Biochemist: How does a nanobody grip a helical surface made largely of methionine, leucine, isoleucine and phenylalanine, where a close fit must do more than charge can? The target is the molluscan Protein C10.

Target sequence: MAAPLQHFSLQDCKNALSDVLDALKEGENFQRLEEAKISAGNDMLRTMQIVFPVATNIQMTVIERYGFPPDGEGIIRFTQAVKMYEKQDEEIQQLNHALKTLLIPSVTVVPSGPEQHNGS

Starting nanobody: QVQLVETGGGLVQAGGSLRLSCAASGNIFLIFLQGWYRQAPGKQRELVAAITFDDIAAYADSVQGRFTISRDNAKNAVYLQMNSLTPEDTAVYFCNAIRFGKSRDGPIEDYWGQGTQVTVSS

Backbone model:
């Protein structure tokens, strides 16, 4: 069983989200995540199938340090805790938003300019 | 350990609508992603819509704007509202659920319903 929510404080939540973000950007984890993103492209269905499992696996190792089992139960309970604290804390909102932004492909294409040459 | 049952398929005229339902039972706590696939005769099964346990939804380009996936946690059900149907939407539609494995390295567990036929006549 994962740690009860009463043993997972608001500060713990901030620390855990920061640690998750850091883990997703580190070394071998970053390489695995980037390979998944390239495979998924700018396709949200493929992202859900390919990128999300990789990210979830990395999250499992991080949240274990905060008392959550390193499995699906832990991820679900962690996500529930984040949603609860997100309602009352702007930093948690920003951290959770950063996490989602890291994983979800951009659907907005911003042209770099109207003129393109082969040698750009 | 997860059982999925689709309902709502049938015959409909082009331009019409159908709503598919997928009821899940068994060890459903750990489902993290549910989706609708379809398979037309002679074609590969394709994912057309998916929704996460925290309600992130996405769609294939071919159905974007016409199909809507939703969840009802109280009923342990996932729905596919299909509007503006064309004959190209004719297929067997399958509900899918992906469940977390027991451990960090455990395989993702993949569950399928039996399928429901959708036929769109011209």
């Amino acid at each position: 069983m994962a740690a009860p929510l009463q043993h997972f404080s608001l500060q713990d939540c901030k620390n855990a989200l920061s640690d998750v973000l850091d883990a997703l950007k580190e070394g071998e984890n970053f390489q695995r995540l980037e390979e998944a993103k390239i495979s998924a492209g700018n396709d949200m269905l493929r992202t859900m199938q390919i990128v999300f499992p990789v990210a979830t696996n990395i999250q499992m190792t991080v949240i274990e340090r905060y008392g959550f089992p390193p499995d699906g139960e832990g991820i679900i309970r962690f996500t529930q805790a984040v949603k609860m604290y997100e309602k009352q804390d702007e930093e948690i909102q920003q951290l959770n938003h950063a996490l989602k932004t890291l994983l979800i492909p951009s659907v907005t294409v911003v042209p770099s300019g109207p003129e393109q040459h082969n040698g750009s | 350990q997860v059982q999925l049952v689709e309902t709502g398929g049938g015959l409909v005229q082009a331009g019409g609508s159908l709503r598919l339902s997928c009821a899940a039972s068994g060890n459903i706590f750990l489902i993290f992603l549910q989706g609708w696939y379809r398979q037309a005769p002679g074609k590969q099964r394709e994912l057309v819509a998916a929704i996460t346990f925290d309600d992130i939804a996405a769609y294939a380009d071919s159905v974007q704007g016409r199909f809507t996936i939703s969840r009802d946690n109280a009923k342990n059900a996932v729905y596919l509202q299909m509007n503006s149907l064309t004959p190209e939407d004719t297929a067997v539609y399958f509900c899918n659920a992906i469940r977390f494995g027991k451990s960090r390295d455990g395989p993702i567990e993949d569950y399928w319903g039996q399928g429901t036929q959708v036929t769109v006549s011209s």

Structural biologist: It has to cover those nonpolar side chains without crowding them or burying unpaired polar groups. Every structure and effect on binding we discuss is computed, not measured. Numbering runs sequentially along each chain, with no antibody scheme. Mutations are always in the binder, and each candidate is compared with the best so far, the parent sequence.

Biochemist: What do leucine 33 to valine in CDR1 and phenylalanine 53 to leucine in CDR2 do?

Structural biologist: The modelled interface deteriorates sharply. Val33 still meets target Met48, and Leu53 target Ile76 and Thr79, but the binder shifts and its framework loses the hydrogen bond from Tyr37 to target Gln49. The smaller side chains may fill this surface less well.

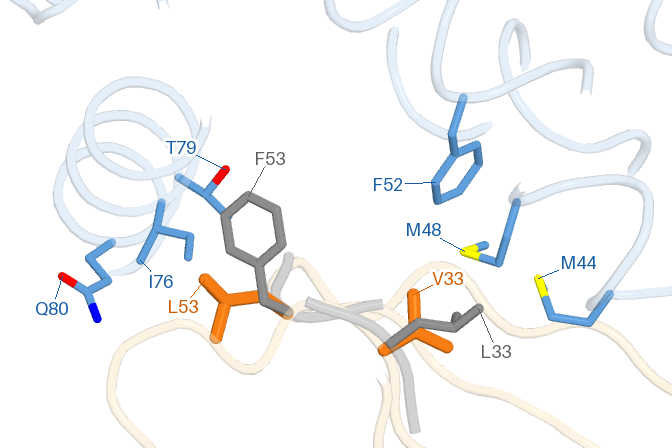
Leucine 33 to valine and phenylalanine 53 to leucine near target Met48, Ile76 and Thr79, with old side chains gray, new ones orange and target residues blue. Here and below, any dashes link polar atoms that lie close in one sampled model; only those that persist from model to model count as bonds in the text.

Biochemist: And alanine 58 to leucine in CDR2, with serine 103 to leucine in CDR3?

Structural biologist: The predicted effect is negative. Ala58 rests against target Met44 and Leu45, whereas Leu58 only grazes Met44, and the displaced binder loses contacts with target Met48 and Phe52. Position 103 has no lasting contact either way, so I suspect crowding at 58.

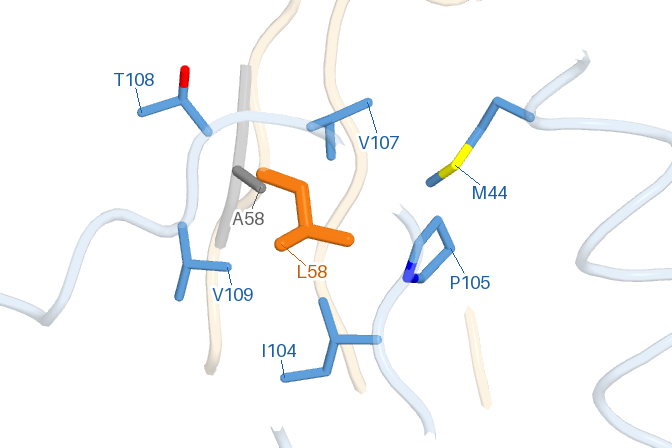
Alanine 58 to leucine near target Met44, Ile104 and Val107.

Biochemist: What about leucine 30 to serine in CDR1, with alanine 57 to isoleucine in CDR2?

Structural biologist: The modelled interface improves, and both mutations enter the parent sequence. Leu30 simply lies against target Gly72 and Glu73; Ser30 keeps the Gly72 contact and hydrogen-bonds to the Glu73 backbone, which plausibly suits this polar spot. Binder Arg104 also gains a salt bridge to target Glu64. Position 57 has no stable contact before or after, though its contribution cannot be excluded.

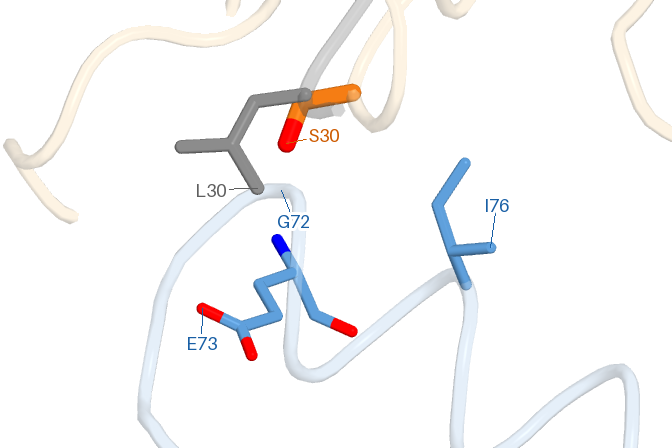
Leucine 30 to serine beside target Gly72, Glu73 and Ile76.

Biochemist: Alanine 58 to glycine, with glycine 101 to serine in CDR3?

Structural biologist: The predicted effect is neutral, so the parent sequence stays. Without the methyl group, position 58 only brushes target Met44, Leu45 and Met48. Ser101, like the glycine, skims target Asp71 and Gly72. Binder Ser30 loses its packing on target Gly72, at no evident cost.

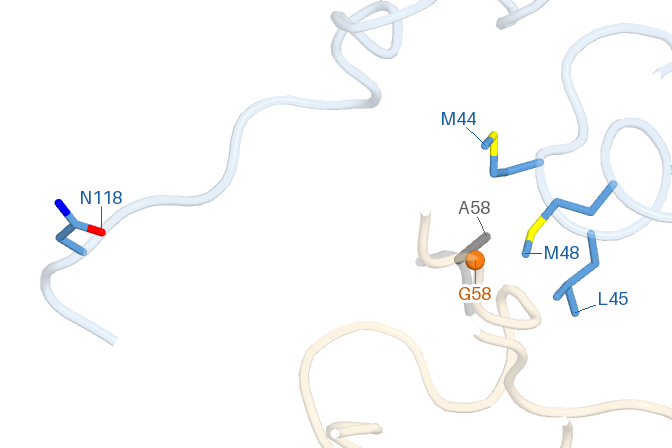
Alanine 58 to glycine near target Met44, Leu45 and Met48.

Biochemist: How about phenylalanine 53 to aspartate and tyrosine 59 to phenylalanine, both in CDR2?

Structural biologist: The predicted effect is strongly negative. Binder Phe53 covers target Ile75, Ile76 and Thr79, but Asp53 pairs with target Lys83 and Lys100 in a different binding arrangement. Position 59 touches the target only lightly in both. Salt bridges apparently cannot replace a ring on that hydrophobic patch.

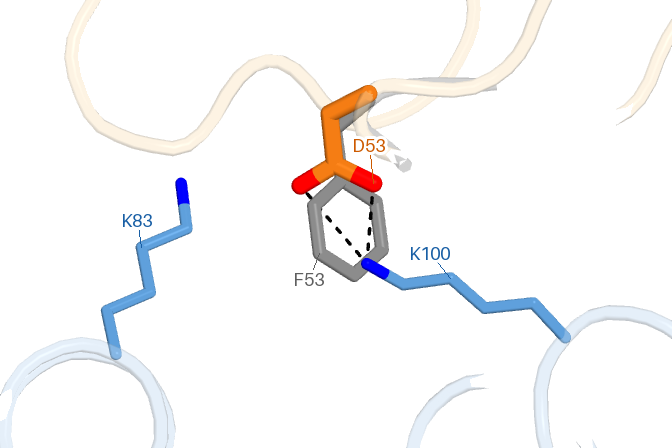
Phenylalanine 53 to aspartate with target Lys83 and Lys100.

Biochemist: Take phenylalanine 32 to leucine in CDR1, with alanine 58 to glycine.

Structural biologist: Here the modelled interface improves, and the parent sequence takes both. Phe32 leans on target Phe52, while Leu32 settles against target Gly72, Ile75 and Ile76. Binder Phe100 gains a backbone-to-backbone hydrogen bond with target Gly72, although binder Arg104 loses its salt bridge. Gly58 again makes only light contact and was in a neutral pair earlier, so the leucine's fit is the likelier cause.

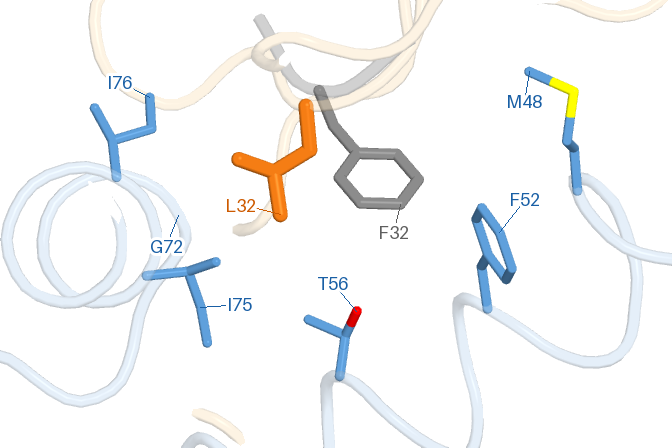
Phenylalanine 32 to leucine among target Phe52, Gly72, Ile75 and Ile76.

Biochemist: What follows from threonine 52 to phenylalanine in CDR2, with glycine 58 to alanine?

Structural biologist: A large deterioration of the modelled interface. Binder Thr52 touches target Phe52; the new ring also reaches target Met48 and Ile104, and Ala58 meets target Val107. But the binder moves, pulling its Ala50 off target Met48 and its Ile56 off target Phe52. Since earlier parents accommodate Ala58, the ring is probably too bulky.

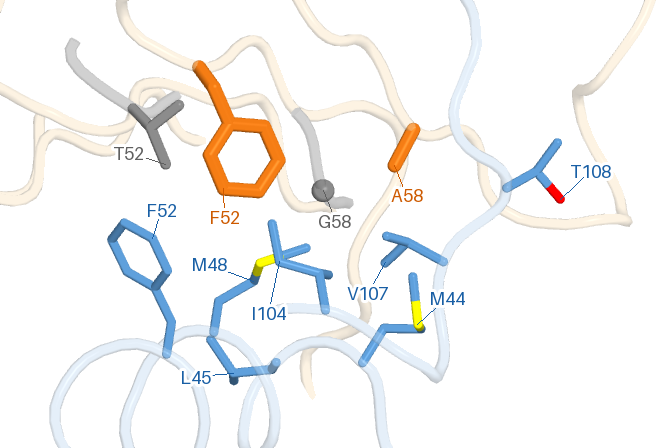
Threonine 52 to phenylalanine and glycine 58 to alanine near target Met48, Phe52, Ile104 and Val107.

Biochemist: Leucine 32 to tyrosine, with isoleucine 57 to lysine?

Structural biologist: That pair has a negative predicted effect. Tyr32 gives up the leucine's packing on target Gly72, Ile75 and Ile76 for glancing contact with target Met48 and Pro53, and binder Phe100 loses its backbone hydrogen bond. Position 57 stays peripheral, which points to a poor fit of the ring at 32.

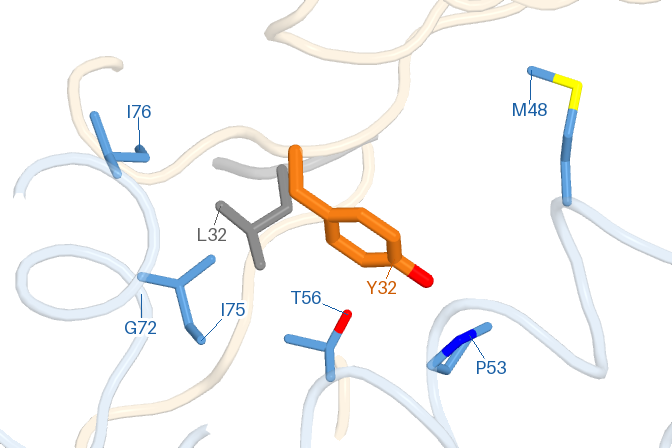
Leucine 32 to tyrosine near target Met48, Pro53, Ile75 and Ile76.

Biochemist: And leucine 32 to phenylalanine, with tyrosine 59 to tryptophan?

Structural biologist: The modelled interface deteriorates. Phe32 returns to target Phe52, leaving the patch the leucine covers. Where Tyr59 grazes target Leu45, Trp59 lies on the target's tail, Asn118 to Ser120. Either could matter, but neither aromatic at 32 reproduces the leucine's packing.

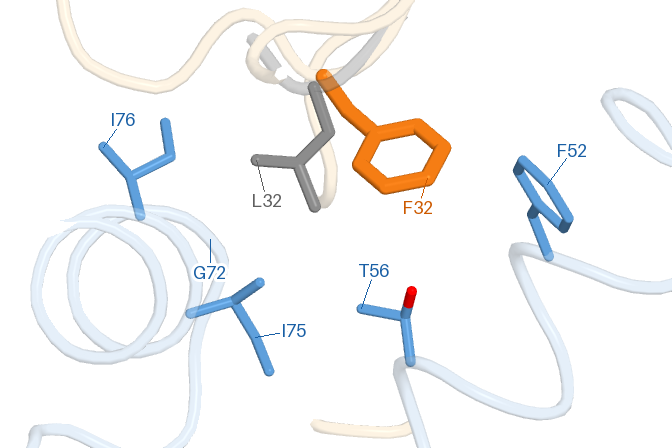
Leucine 32 to phenylalanine near target Phe52, Gly72, Ile75 and Ile76.

Biochemist: What of isoleucine 56 to alanine in CDR2, with isoleucine 108 to leucine in CDR3?

Structural biologist: The predicted effect is very negative. Binder Ile56 presses on target Phe52, whereas Ala56 hardly reaches even target Met48, and binder Leu32 loses its packing too. Leu108 sits more firmly on target Pro53 and binder Arg104 regains its salt bridge, yet neither appears to make up for the lost hydrophobic cover.

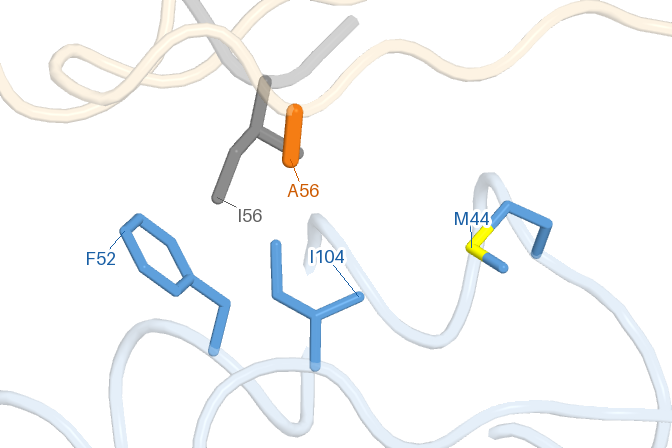
Isoleucine 56 to alanine near target Met44, Phe52 and Ile104.

Biochemist: Suppose we combine glycine 58 to phenylalanine and tyrosine 59 to phenylalanine.

Structural biologist: The modelled interface deteriorates greatly. Unlike the glycine, Phe58 packs against target Met44, Met48, Ile104 and Val107, while position 59 loses its faint contact. The binder shifts, and its Tyr37 and Leu47 both let go of target Gln49. Bulk at 58 seems to lever the framework out of place.

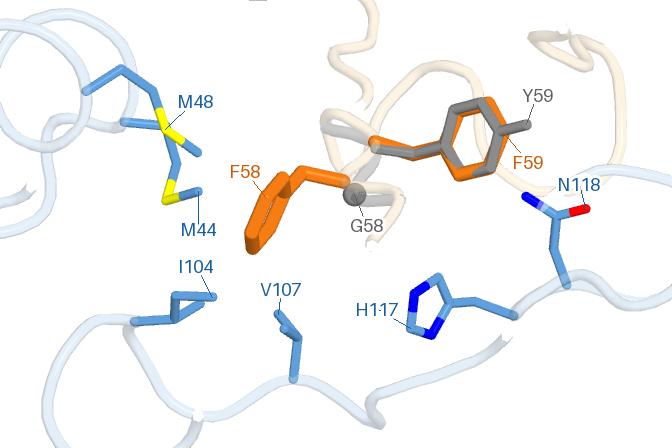
Glycine 58 to phenylalanine and tyrosine 59 to phenylalanine near target Met44, Met48, Ile104 and Val107.

Biochemist: Isoleucine 57 to valine, with isoleucine 108 to threonine?

Structural biologist: The modelled interface is essentially unchanged, and neither is kept. Val57, like the isoleucine, just skirts target Met44 and Met48, and Thr108 gives up a marginal contact with target Pro53. Both positions seem to bear little load.

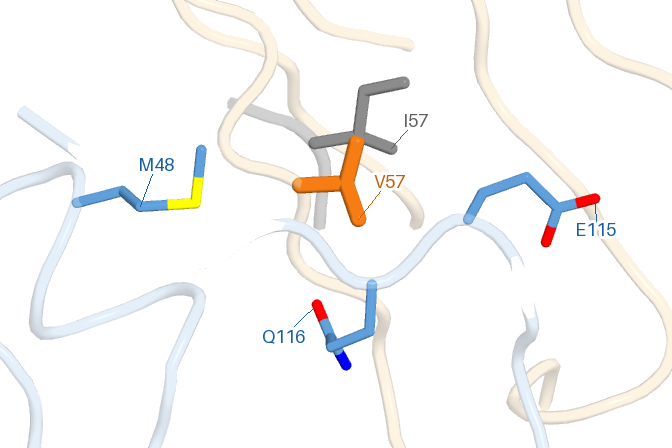
Isoleucine 57 to valine near target Met48, Glu115 and Gln116.

Biochemist: How do phenylalanine 29 to proline in CDR1 and glycine 58 to aspartate fare?

Structural biologist: Their predicted effect is heavily negative. The binder adopts another orientation, with Pro29 losing the ring's light contact with target Glu73 and Ile76, and Asp58 against target Met44 and Val107. A carboxylate is costly to bury among nonpolar groups, and proline may distort the loop; I cannot separate the two.

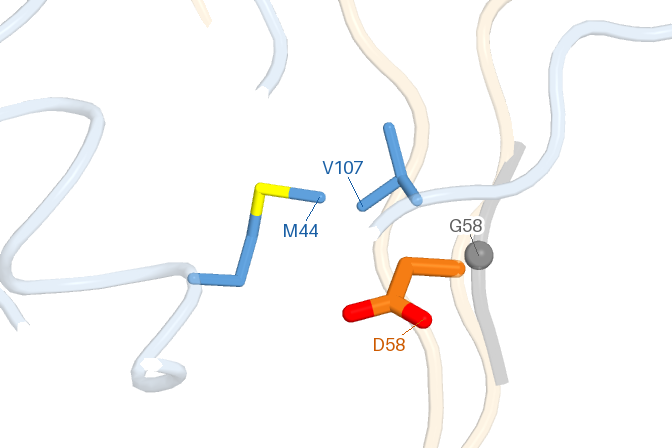
Glycine 58 to aspartate beside target Met44 and Val107.

Biochemist: And phenylalanine 29 to serine, with arginine 104 to glycine in CDR3?

Structural biologist: The predicted effect is negligible, so the parent sequence stands. Ser29 grazes much the same surface as the ring, and Gly104 loses the arginine's hydrogen bond and packing with target Thr61. Neither large side chain looks essential.

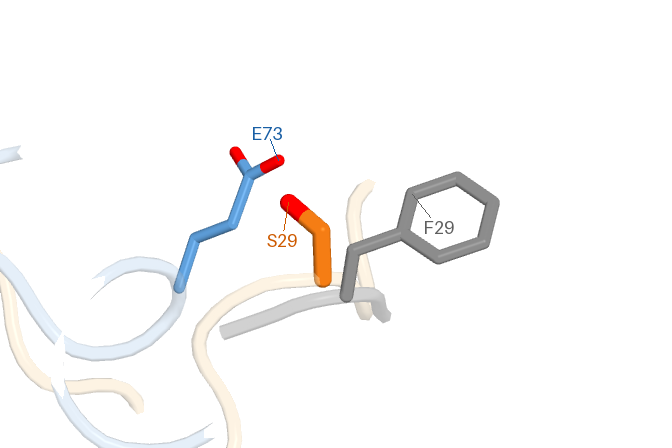
Phenylalanine 29 to serine near target Glu73.

Biochemist: What about leucine 33 to isoleucine, with phenylalanine 100 to leucine in CDR3?

Structural biologist: The modelled interface deteriorates. Ile33 keeps target Met48, and binder Leu100 keeps target Pro53, Thr56 and Met60 along with the backbone hydrogen bond, so those contacts do not explain it. Binder Ser30 does lose its hold on target Gly72 and Glu73, perhaps through a subtle change of fit.

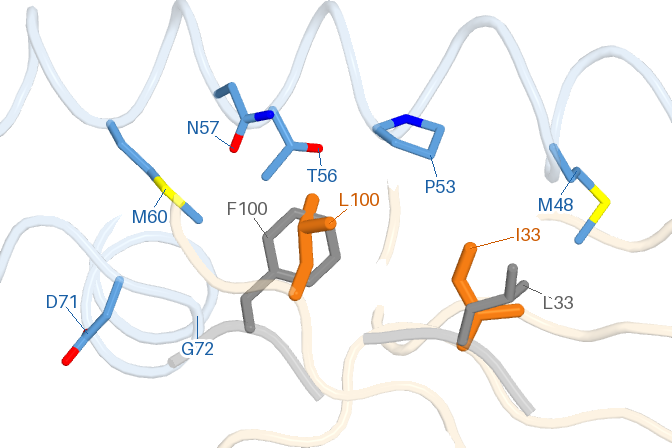
Leucine 33 to isoleucine and phenylalanine 100 to leucine near target Met48, Pro53, Thr56 and Met60.

Biochemist: And leucine 33 to phenylalanine, with alanine 50 to aspartate in CDR2?

Structural biologist: The predicted effect is large and negative. Phe33 adds target Phe52 to its Met48 contact, but Asp50 scarcely touches target Met48, on which the alanine sits snugly. A charge beside that methionine is probably unfavorable, and the ring may crowd it too.

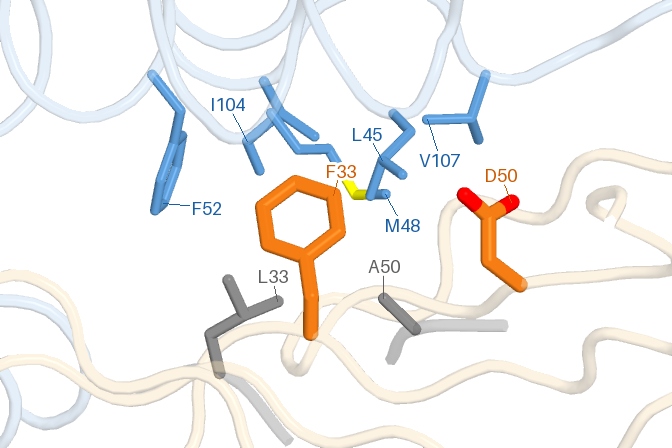
Leucine 33 to phenylalanine and alanine 50 to aspartate near target Leu45, Met48 and Phe52.

Biochemist: Which design comes out best overall?

Structural biologist: The one carrying leucine 30 to serine, phenylalanine 32 to leucine, alanine 57 to isoleucine and alanine 58 to glycine. Its modelled interface improves greatly on the start and is predicted with confidence.

Final sequence: QVQLVETGGGLVQAGGSLRLSCAASGNIFSILLQGWYRQAPGKQRELVAAITFDDIIGYADSVQGRFTISRDNAKNAVYLQMNSLTPEDTAVYFCNAIRFGKSRDGPIEDYWGQGTQVTVSS

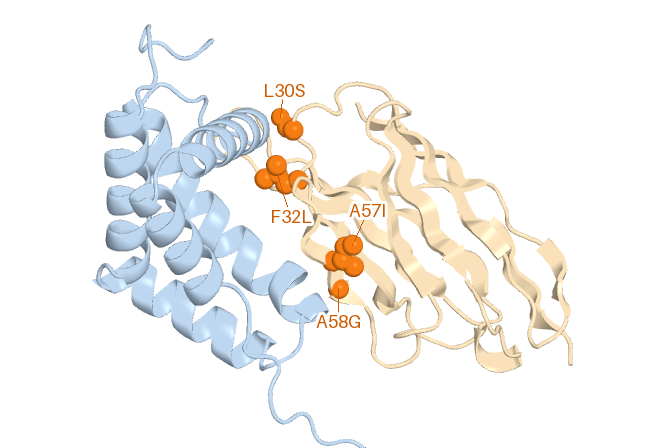
The final complex, with the target pale blue, the binder pale orange and side chains that differ from the start as orange spheres.

Biochemist: So what does this target want from a binder?

Structural biologist: The predictions favor hydrophobic side chains of the right size, though paired mutations make each assignment an inference. Binder Leu32 and Phe53 cover target Ile75 and Ile76, binder Leu33 and Ala50 cover target Met48, binder Thr52 and Ile56 meet target Phe52, and binder Phe100 spans target Pro53, Thr56 and Met60. Framework Tyr37 and Leu47 hold target Gln49, while binder Ser30 and the Phe100 backbone hydrogen-bond to the target backbone at Glu73 and Gly72.

Binder positions 29, 57, 104 and 108 allow some variation, but 58 is best kept to glycine or alanine. The predictions argue against rings at binder positions 32 and 52, shrinking 53 or 56, replacing Leu33, and aspartate at 50, 53 or 58, where the binder faces nonpolar surface.